Fitting an antibody to an EthD domain

Where oily side chains lie among charged and polar ones, a binder must cover the oil without stranding a charge away from water. That is the problem posed by the helices and strand at this site on a bacterial EthD domain-containing protein. Every structure and binding outcome here is a computed prediction, with no assay behind it.

Target: MINVSILYPYSATARFDFDYYLQQHMPLASKLLAPALLDMRVEKGISGSQPGSSPNFTALCQLQFESVESFLAAFMPIAGQLQGDIANFTDITPQIQFSEILLG

Starting antibody Fv, heavy and light chains: VH: QVQLVQSGAEVKKPGASVKLSCKASGYTLDFEISHWVRQAPGQSLEWLGWIFMPEGVTQYSQKFQDRVTITRDTSARTSYMELSSLRSGDTAVYFCARRDLFSEPGALQYWGKGTLVTVSS VL: DIQMTQSPDSLAVSLGERATINCKSSQSLIYDEDGEANLAWYQQKPGQPPKVLIYWATNRASGVPDRFSASGSGTDFTLTISSLQAADVAVYYCHQMLKIPYTFGQGTKVEIK

Backbone model:
């Protein structure tokens, strides 16, 4: 079991349209990555570790797959549709990480 | 600004194997997929397989899967393609090509200059 | 395997005139009914590796002149050079990346005169 993390770094001047993200982009991603996509979680940043501080990330998306191979097989044919839709909700360049799920 | 440097030309006899290399230099792509494609003299391009450089996951053309092995050395930014049980029909220019999984859609942006492999008795 | 068939095999066009190259796939190159086709166009000059011109069937790659355009969806695709220049003498290939093996068309040679 692996997790693909898509992390949108916080910036005071950056745009992130959560309504579009939740109502348009994430349903599109779920449809296009099915049936390989096992679970999806989206989080909105609240704060960093210091009181009153900005969060490190405006938004985080967690996508669960059986393996990196399963993710690649599902994603490569439709990568352009998902990547082409990013500008509709954000101008943030996401940071992406592959992780092994050890607990959860 | 990514340059792909391929190993030099090879002359092989039928039944031998060849291992070619493709080293990336310059700008670093985070999630590289390295493809191998060949072109026989006067013919079209033929895809052999790819490797996902970070994890080493591979996919091969079914035609070649019994004879081709693609590997990588991530610290050297190098992919390797080995073709075994060579025959005269394997005479071709072998190209490596790379793309980034997330930053560029649907096309092979960066190409090496190719390596000529000649198989003759 | 998805077969990619180009027409014509060769094309002679006067400088400044339009060149049109067709590519047909044996099956649809669209993964989802509303998606874009997984088709790219490459230019290859003698002694050089291929160079990408078009990705996702219609999108011009960075640095490619606007005289290159492409259209099509599903199984039928067209590359157009609106005003042929001497630098455009090359072999052109269509290439699908929907399903392994990622197949190329047989190529179309474009010549002056």
């Amino acid at each position: 079991m692996i997790n693909v993390s898509i992390l949108y770094p916080y910036s005071a001047t950056a745009r992130f349209d959560f309504d579009y993200y939740l109502q348009q982009h994430m349903p599109l991603a779920s449809k296009l990555l099915a049936p390989a996509l096992l679970d999806m979680r989206v989080e909105k940043g609240i704060s960093g570790s210091q009181p009153g501080s900005s969060p490190n990330f405006t938004a985080l998306c967690q996508l669960q797959f059986e393996s990196v191979e399963s993710f690649l097989a599902a994603f490569m044919p439709i990568a352009g549709q998902l990547q082409g839709d990013i500008a509709n909700f954000t101008d943030i360049t996401p940071q992406i990480q592959f992780s092994e799920i050890l607990l959860g | 600004q990514v340059q792909l440097v391929q190993s030099g030309a090879e002359v092989k006899k039928p039944g031998a194997s060849v291992k070619l290399s493709c080293k990336a230099s310059g700008y670093t792509l985070d999630f590289e997929i390295s493809h191998w494609v060949r072109q026989a003299p006067g013919q079209s391009l033929e895809w052999l397989g790819w490797i996902f450089m970070p994890e080493g996951v591979t996919q091969y053309s079914q035609k070649f899967q019994d004879r081709v092995t693609i590997t990588r050395d991530t610290s050297a930014r190098t992919s390797y393609m080995e073709l075994s049980s060579l025959r005269s029909g394997d005479t071709a220019v072998y190209f490596c090509a790379r793309r980034d999984l997330f930053s560029e859609p649907g096309a092979l942006q960066y190409w090496g200059k190719g390596t000529l492999v000649t198989v003759s008795s | 395997d998805i077969q990619m068939t180009q027409s014509p095999d060769s094309l002679a066009v006067s400088l400044g005139e339009r060149a049109t190259i067709n590519c047909k796939s044996s099956q649809s190159l669209i993964y989802d009914e509303d998606g874009e086709a997984n088709l790219a166009w490459y230019q290859q000059k003698p002694g050089q590796p291929p160079k990408v011109l078009i990705y996702w069937a219609t999108n011009r790659a960075s640095g490619v002149p606007d005289r290159f355009s492409a259209s099509g969806s599903g199984t039928d695709f067209t590359l157009t050079i609106s005003s042929l220049q001497a630098a455009d003498v090359a072999v052109y290939y269509c290439h699908q990346m929907l399903k392994i093996p990622y197949t190329f068309g047989q190529g179309t040679k474009v010549e002056i005169k």

Numbering runs sequentially along each chain. Antibody residues are marked heavy-chain or light-chain; unmarked residues belong to the target. Each trial is compared with the baseline, the best design so far.

1. Q: Before I order heavy-chain V57→I, S103→T and P105→T with light-chain E36→K, do they hurt predicted binding? A: No, they help, and become the baseline. In CDR-H2, heavy-chain I57 keeps valine's contacts with E69 and L72 and adds V68, plausibly through its extra carbon. The other mutated residues touch the target lightly at most, but none of the four is tested alone.

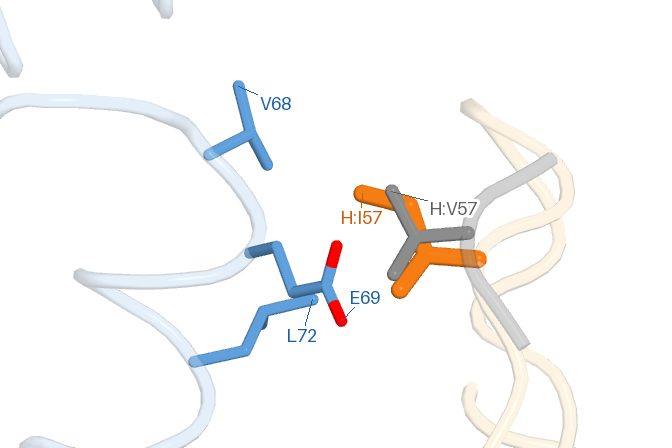
Heavy-chain V57→I beside V68, E69 and L72, with the old side chain gray, the new one orange and target residues blue. The close-ups each come from a single predicted structure, whose polar contacts are dashed; the text counts only contacts that most of the models share.

2. Q: Do light-chain Y31→F and K36→E improve predicted binding? A: No, they are roughly neutral, and the baseline stays. Without its hydroxyl, the CDR-L1 ring loses P77 but still meets L32 and I78. Light-chain residue 36 only grazes Q81 with either charge.

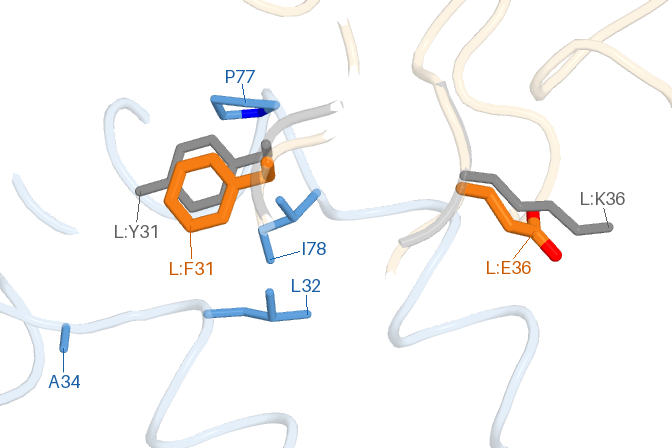
Light-chain Y31→F and K36→E with L32, A34, P77 and I78.

3. Q: What affinity change is expected from heavy-chain F52→W with light-chain D32→F? A: A decrease, so both are dropped. The larger CDR-H2 ring keeps L72 and F98 but loses V68. Light-chain F32 still touches K31 but, being uncharged, gives up the salt bridge. Either loss could be responsible.

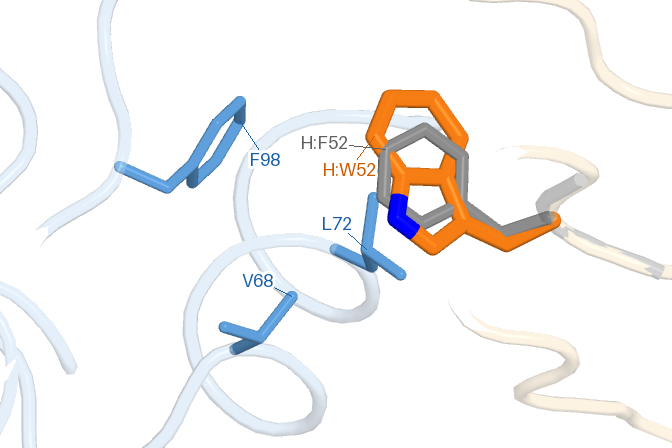
Heavy-chain F52→W with V68, L72 and F98.

4. Q: What is the predicted binding consequence of heavy-chain G106→N with light-chain E33→D and A57→L? A: Improvement. All three join the baseline. In CDR-H3, asparagine rests against G80, where glycine made no lasting contact. Neither light-chain position engages the target before or after, so the asparagine is a plausible but unproven cause.

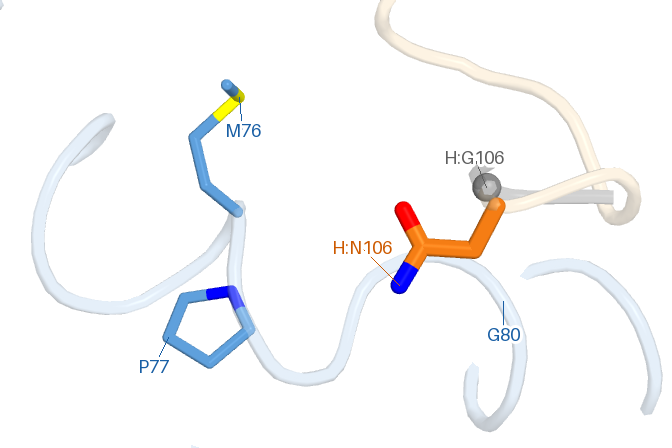
Heavy-chain G106→N near M76, P77 and G80.

5. Q: Would you keep or drop heavy-chain I33→D and E104→Q with light-chain Y31→F? A: Drop them; predicted binding suffers badly, and the complex cannot be modelled reliably. In the baseline, heavy-chain I33 covers M76, heavy-chain E104 meets Q83 and G84, and light-chain Y31 touches L32 and I78. The tyrosine mutation appeared tolerable in trial 2, so suspicion falls on the others, especially a charge placed against oily methionine.

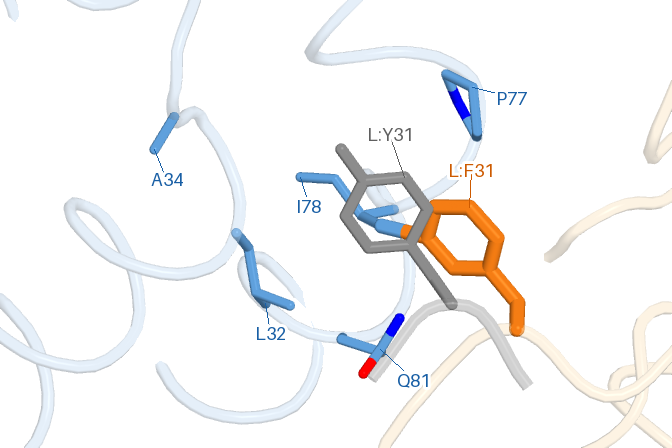
Light-chain Y31→F with L32, A34, P77, I78 and Q81.

6. Q: Before I order heavy-chain T28→D with light-chain D34→S, do they hurt predicted binding? A: No, they are essentially neutral, and the baseline stands. Heavy-chain residue 28 stays clear of the target, while light-chain residue 34 goes from skimming K31 to skimming L32 and Q81 too. The salt bridge between light-chain D32 and K31 disappears, suggesting it is dispensable.

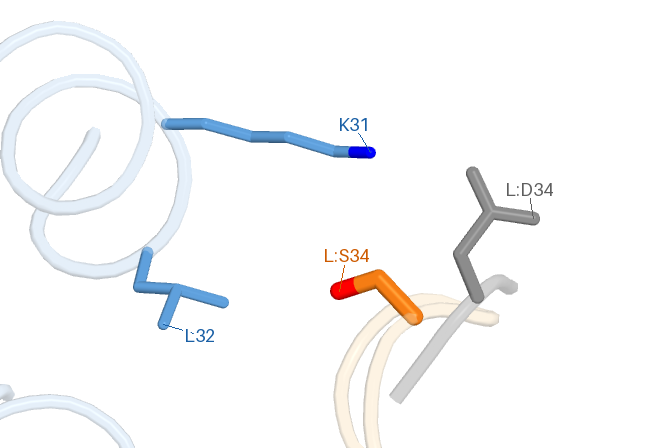
Light-chain D34→S near K31 and L32.

7. Q: Do heavy-chain D100→E and light-chain I30→L improve predicted binding? A: Yes, and both enter the baseline. Neither position, in CDR-H3 and CDR-L1 respectively, has a lasting target contact before or after. The contacts do not explain this gain.

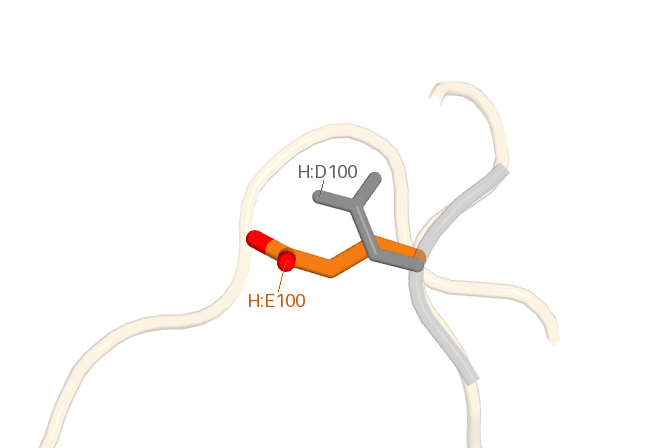
Heavy-chain D100→E, with no target residue close enough to draw.

8. Q: What affinity change is expected from heavy-chain F31→Q, E55→L and F102→Y with light-chain Y31→R? A: A large decrease; the baseline stays. In CDR-H1, glutamine loses phenylalanine's hold on I96 and only brushes F98. In CDR-H3, heavy-chain Y102 loses F71, F98 and a backbone hydrogen bond to Q83. Light-chain R31 loses P77, while heavy-chain L55 settles against V68. Adding polarity beside the target's aromatic rings is a likely cost.

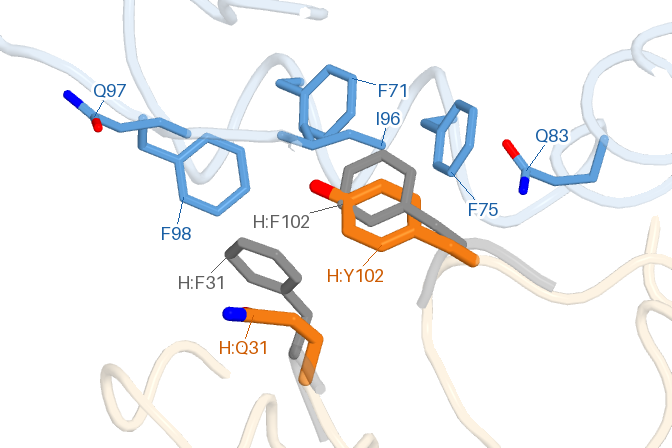
Heavy-chain F102→Y and F31→Q with F71, F75, Q83, I96 and F98.

9. Q: What is the predicted binding consequence of heavy-chain F31→W and F102→T with light-chain Y102→E? A: Decline. It is steep, and all are dropped. Threonine keeps only I96, abandoning F71, F75, Q83 and F98. Tryptophan spreads onto V4, F71 and F75, apparently without making up for the missing ring. Light-chain E102 loses tyrosine's faint touch on M76.

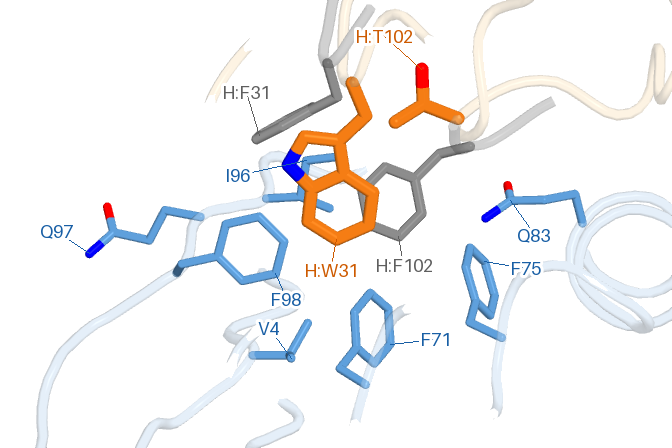
Heavy-chain F31→W and F102→T with V4, F71, F75, Q83, I96 and F98.

10. Q: Would you keep or drop heavy-chain F31→R and L101→Y with light-chain N38→M? A: Drop them; predicted binding falls sharply, with no trustworthy model of the complex. Arginine replaces the ring against I96 and F98 with a charge. Tyrosine adds bulk where leucine fits against L72, F75 and M76. Methionine cannot supply asparagine's hydrogen bond to the P77 backbone. Any of these could contribute.

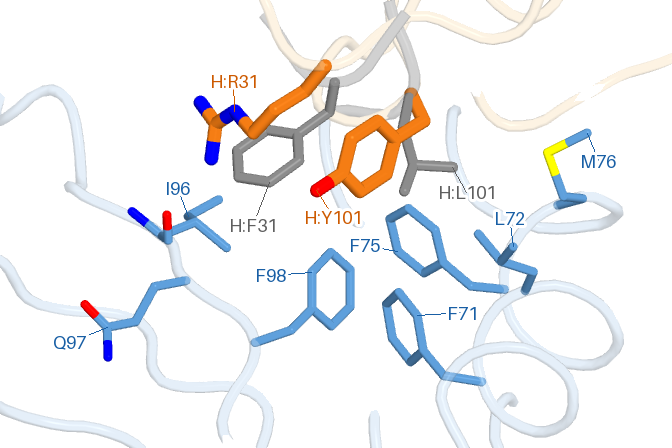
Heavy-chain L101→Y and F31→R, laid onto the baseline's pose, with L72, F75, M76, I96 and F98.

11. Q: Before I order heavy-chain I57→F and L101→Y with light-chain D34→G and Y102→F, do they hurt predicted binding? A: Yes, severely, so the baseline stays. Heavy-chain F57 keeps isoleucine's partners, but heavy-chain Y101 leaves L72, F75 and M76, and its neighbour, heavy-chain F102, loses F71, F75 and F98. The tyrosine may be displacing the loop. The light-chain mutations also remove a salt bridge to K31 and a faint M76 contact.

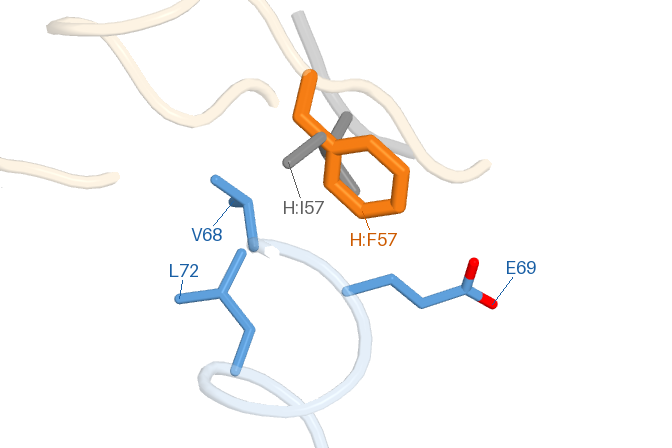
Heavy-chain I57→F with V68, E69 and L72.

12. Q: Do heavy-chain I57→V, T103→S and N106→Q with light-chain G35→L improve predicted binding? A: No, they are roughly neutral and are not carried forward. Glutamine adds hydrogen bonds to the backbone of M76, A79 and G80, and leucine reaches L32 and Q81. Valine gives up V68, while serine keeps threonine's glancing contacts. Gains and losses may cancel; extra contacts guarantee nothing.

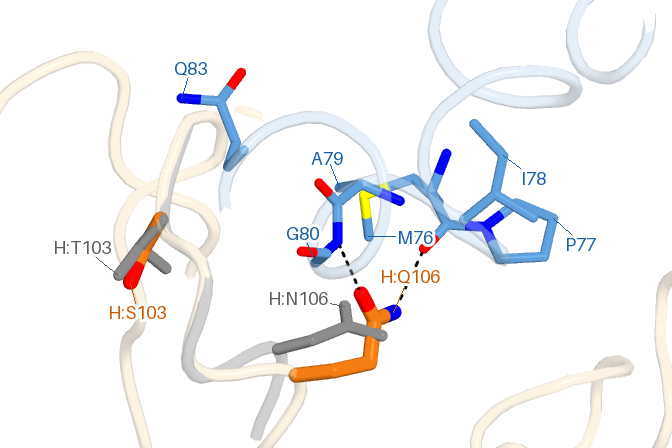
Heavy-chain N106→Q and T103→S with M76, A79, G80 and Q83.

13. Q: What affinity change is expected from heavy-chain W50→F, F52→I and Q59→K with light-chain W56→H? A: A decrease, leaving the baseline in place. The smaller CDR-H2 side chains cover less: heavy-chain F50 loses L72, and heavy-chain I52 loses V68 and F98. In CDR-L2, histidine trades I78 for G80. Lysine's new salt bridge with E69 seems too little to repay the lost hydrophobic contact.

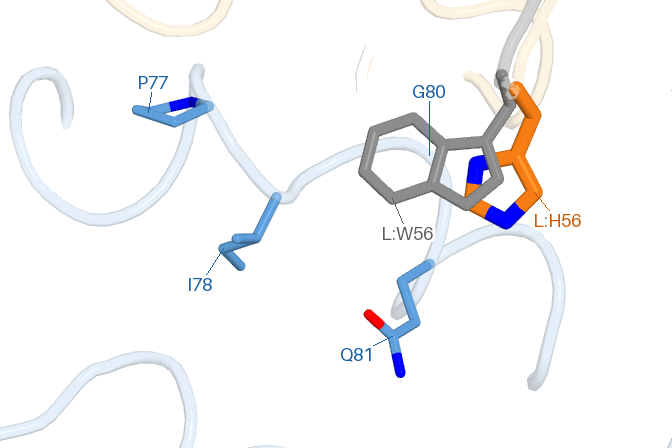
Light-chain W56→H with P77, I78, G80 and Q81.

14. Q: What is the predicted binding consequence of heavy-chain I33→S, I57→L and N106→L? A: Decline. It is large, and none is kept. Serine scarcely reaches M76, which isoleucine covered. Heavy-chain L57 keeps E69 but loses V68 and L72, suggesting that branching matters as well as oiliness. Heavy-chain L106 adds A79 to the G80 contact. As in trial 5, a polar replacement for heavy-chain I33 accompanies a heavy loss.

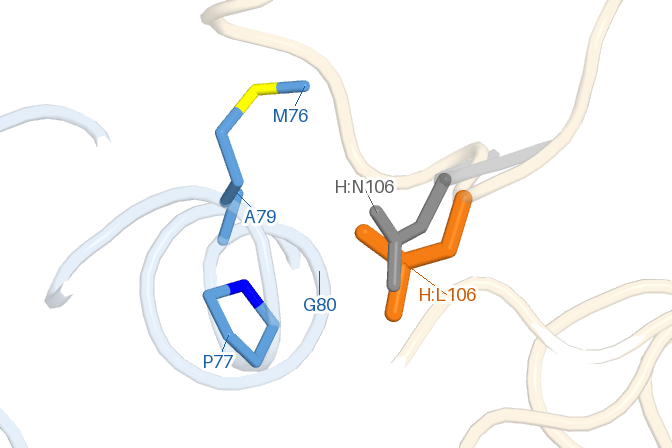
Heavy-chain N106→L with M76, P77, A79 and G80.

15. Q: Would you keep or drop heavy-chain F102→H and E104→A? A: Drop them; predicted binding suffers greatly. Histidine retains only I96, and the backbone hydrogen bond to Q83 goes. Alanine merely brushes Q83 and G84, which glutamate lay against. A smaller, more polar ring seems a poor substitute for phenylalanine, though the alanine may share the blame.

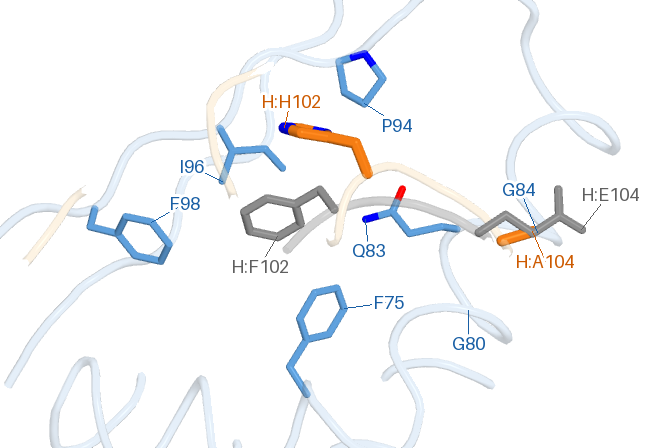
Heavy-chain F102→H and E104→A with F75, Q83, G84, I96 and F98.

16. Q: Before I order heavy-chain L101→I, E104→D and N106→Y with light-chain Y102→F, do they hurt predicted binding? A: Yes, greatly; all are dropped. Isoleucine, branching nearer the backbone than leucine, keeps M76 but loses L72 and F75. The shorter aspartate only grazes Q83, and light-chain F102 slips off M76. Heavy-chain Y106 gains A79 and a hydrogen bond to the M76 backbone, apparently not enough to compensate.

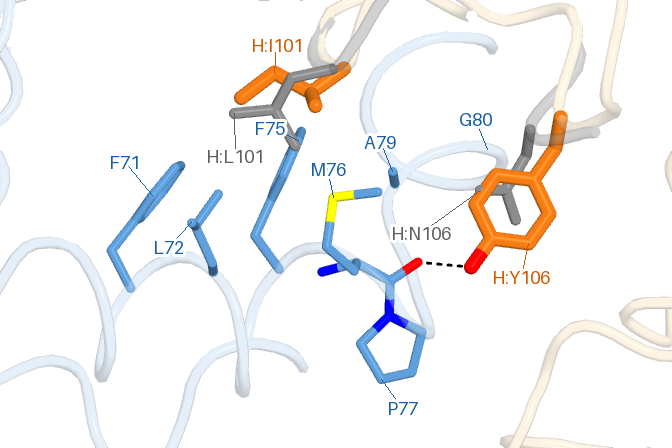
Heavy-chain L101→I and N106→Y with L72, F75, M76, A79 and G80.

17. Q: Do heavy-chain R99→V and F102→Y with light-chain Y31→F improve predicted binding? A: No, they make it far worse, and the baseline stays. Heavy-chain Y102 keeps most contacts but again loses F98. Valine loses arginine's slight touch on A79, and light-chain F31 loses P77 and a hydrogen bond to the L32 backbone. The added hydroxyl may fit poorly, or the arginine may support the loop; these modest contact changes cannot decide.

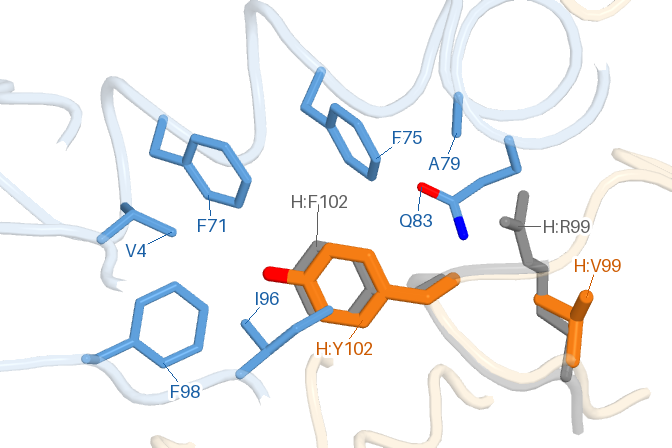
Heavy-chain F102→Y and R99→V with F71, F75, A79, Q83, I96 and F98.

The best design is the baseline from trial 7, predicted to bind far better than the start, with a confidently modelled interface. It carries heavy-chain V57→I, D100→E, S103→T, P105→T and G106→N, and light-chain I30→L, E33→D, E36→K and A57→L.

Final design: VH: QVQLVQSGAEVKKPGASVKLSCKASGYTLDFEISHWVRQAPGQSLEWLGWIFMPEGITQYSQKFQDRVTITRDTSARTSYMELSSLRSGDTAVYFCARRELFTETNALQYWGKGTLVTVSS VL: DIQMTQSPDSLAVSLGERATINCKSSQSLLYDDDGKANLAWYQQKPGQPPKVLIYWLTNRASGVPDRFSASGSGTDFTLTISSLQAADVAVYYCHQMLKIPYTFGQGTKVEIK

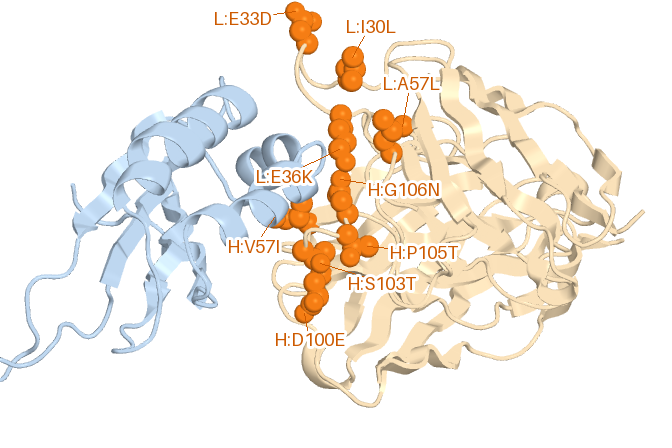
The whole final complex, target pale blue and antibody pale orange, with side chains that differ from the start as orange spheres.

What does this target want? The predictions favor a closely fitted hydrophobic centre, although mutations always came in groups, so individual preferences are inferences. Heavy-chain F102 lies against F71, F75, I96 and F98, with heavy-chain L101 on L72, F75 and M76; every variant replacing either fares far worse. Around them, the predictions favor heavy-chain aromatics at F31, W50 and F52, isoleucine at heavy-chain 33, and isoleucine or valine at heavy-chain 57.

At the rim, they favor heavy-chain E104 beside Q83 and G84, and an amide at heavy-chain 106 beside G80. Light-chain Y31 and W56 cover I78, light-chain N38 hydrogen-bonds to the P77 backbone, and light-chain D32 and D34 pair with K31, though those salt bridges may be expendable. The predictions argue against placing polar or charged groups in the centre, reshaping its side chains, or trading its coverage for extra bonds at the edge.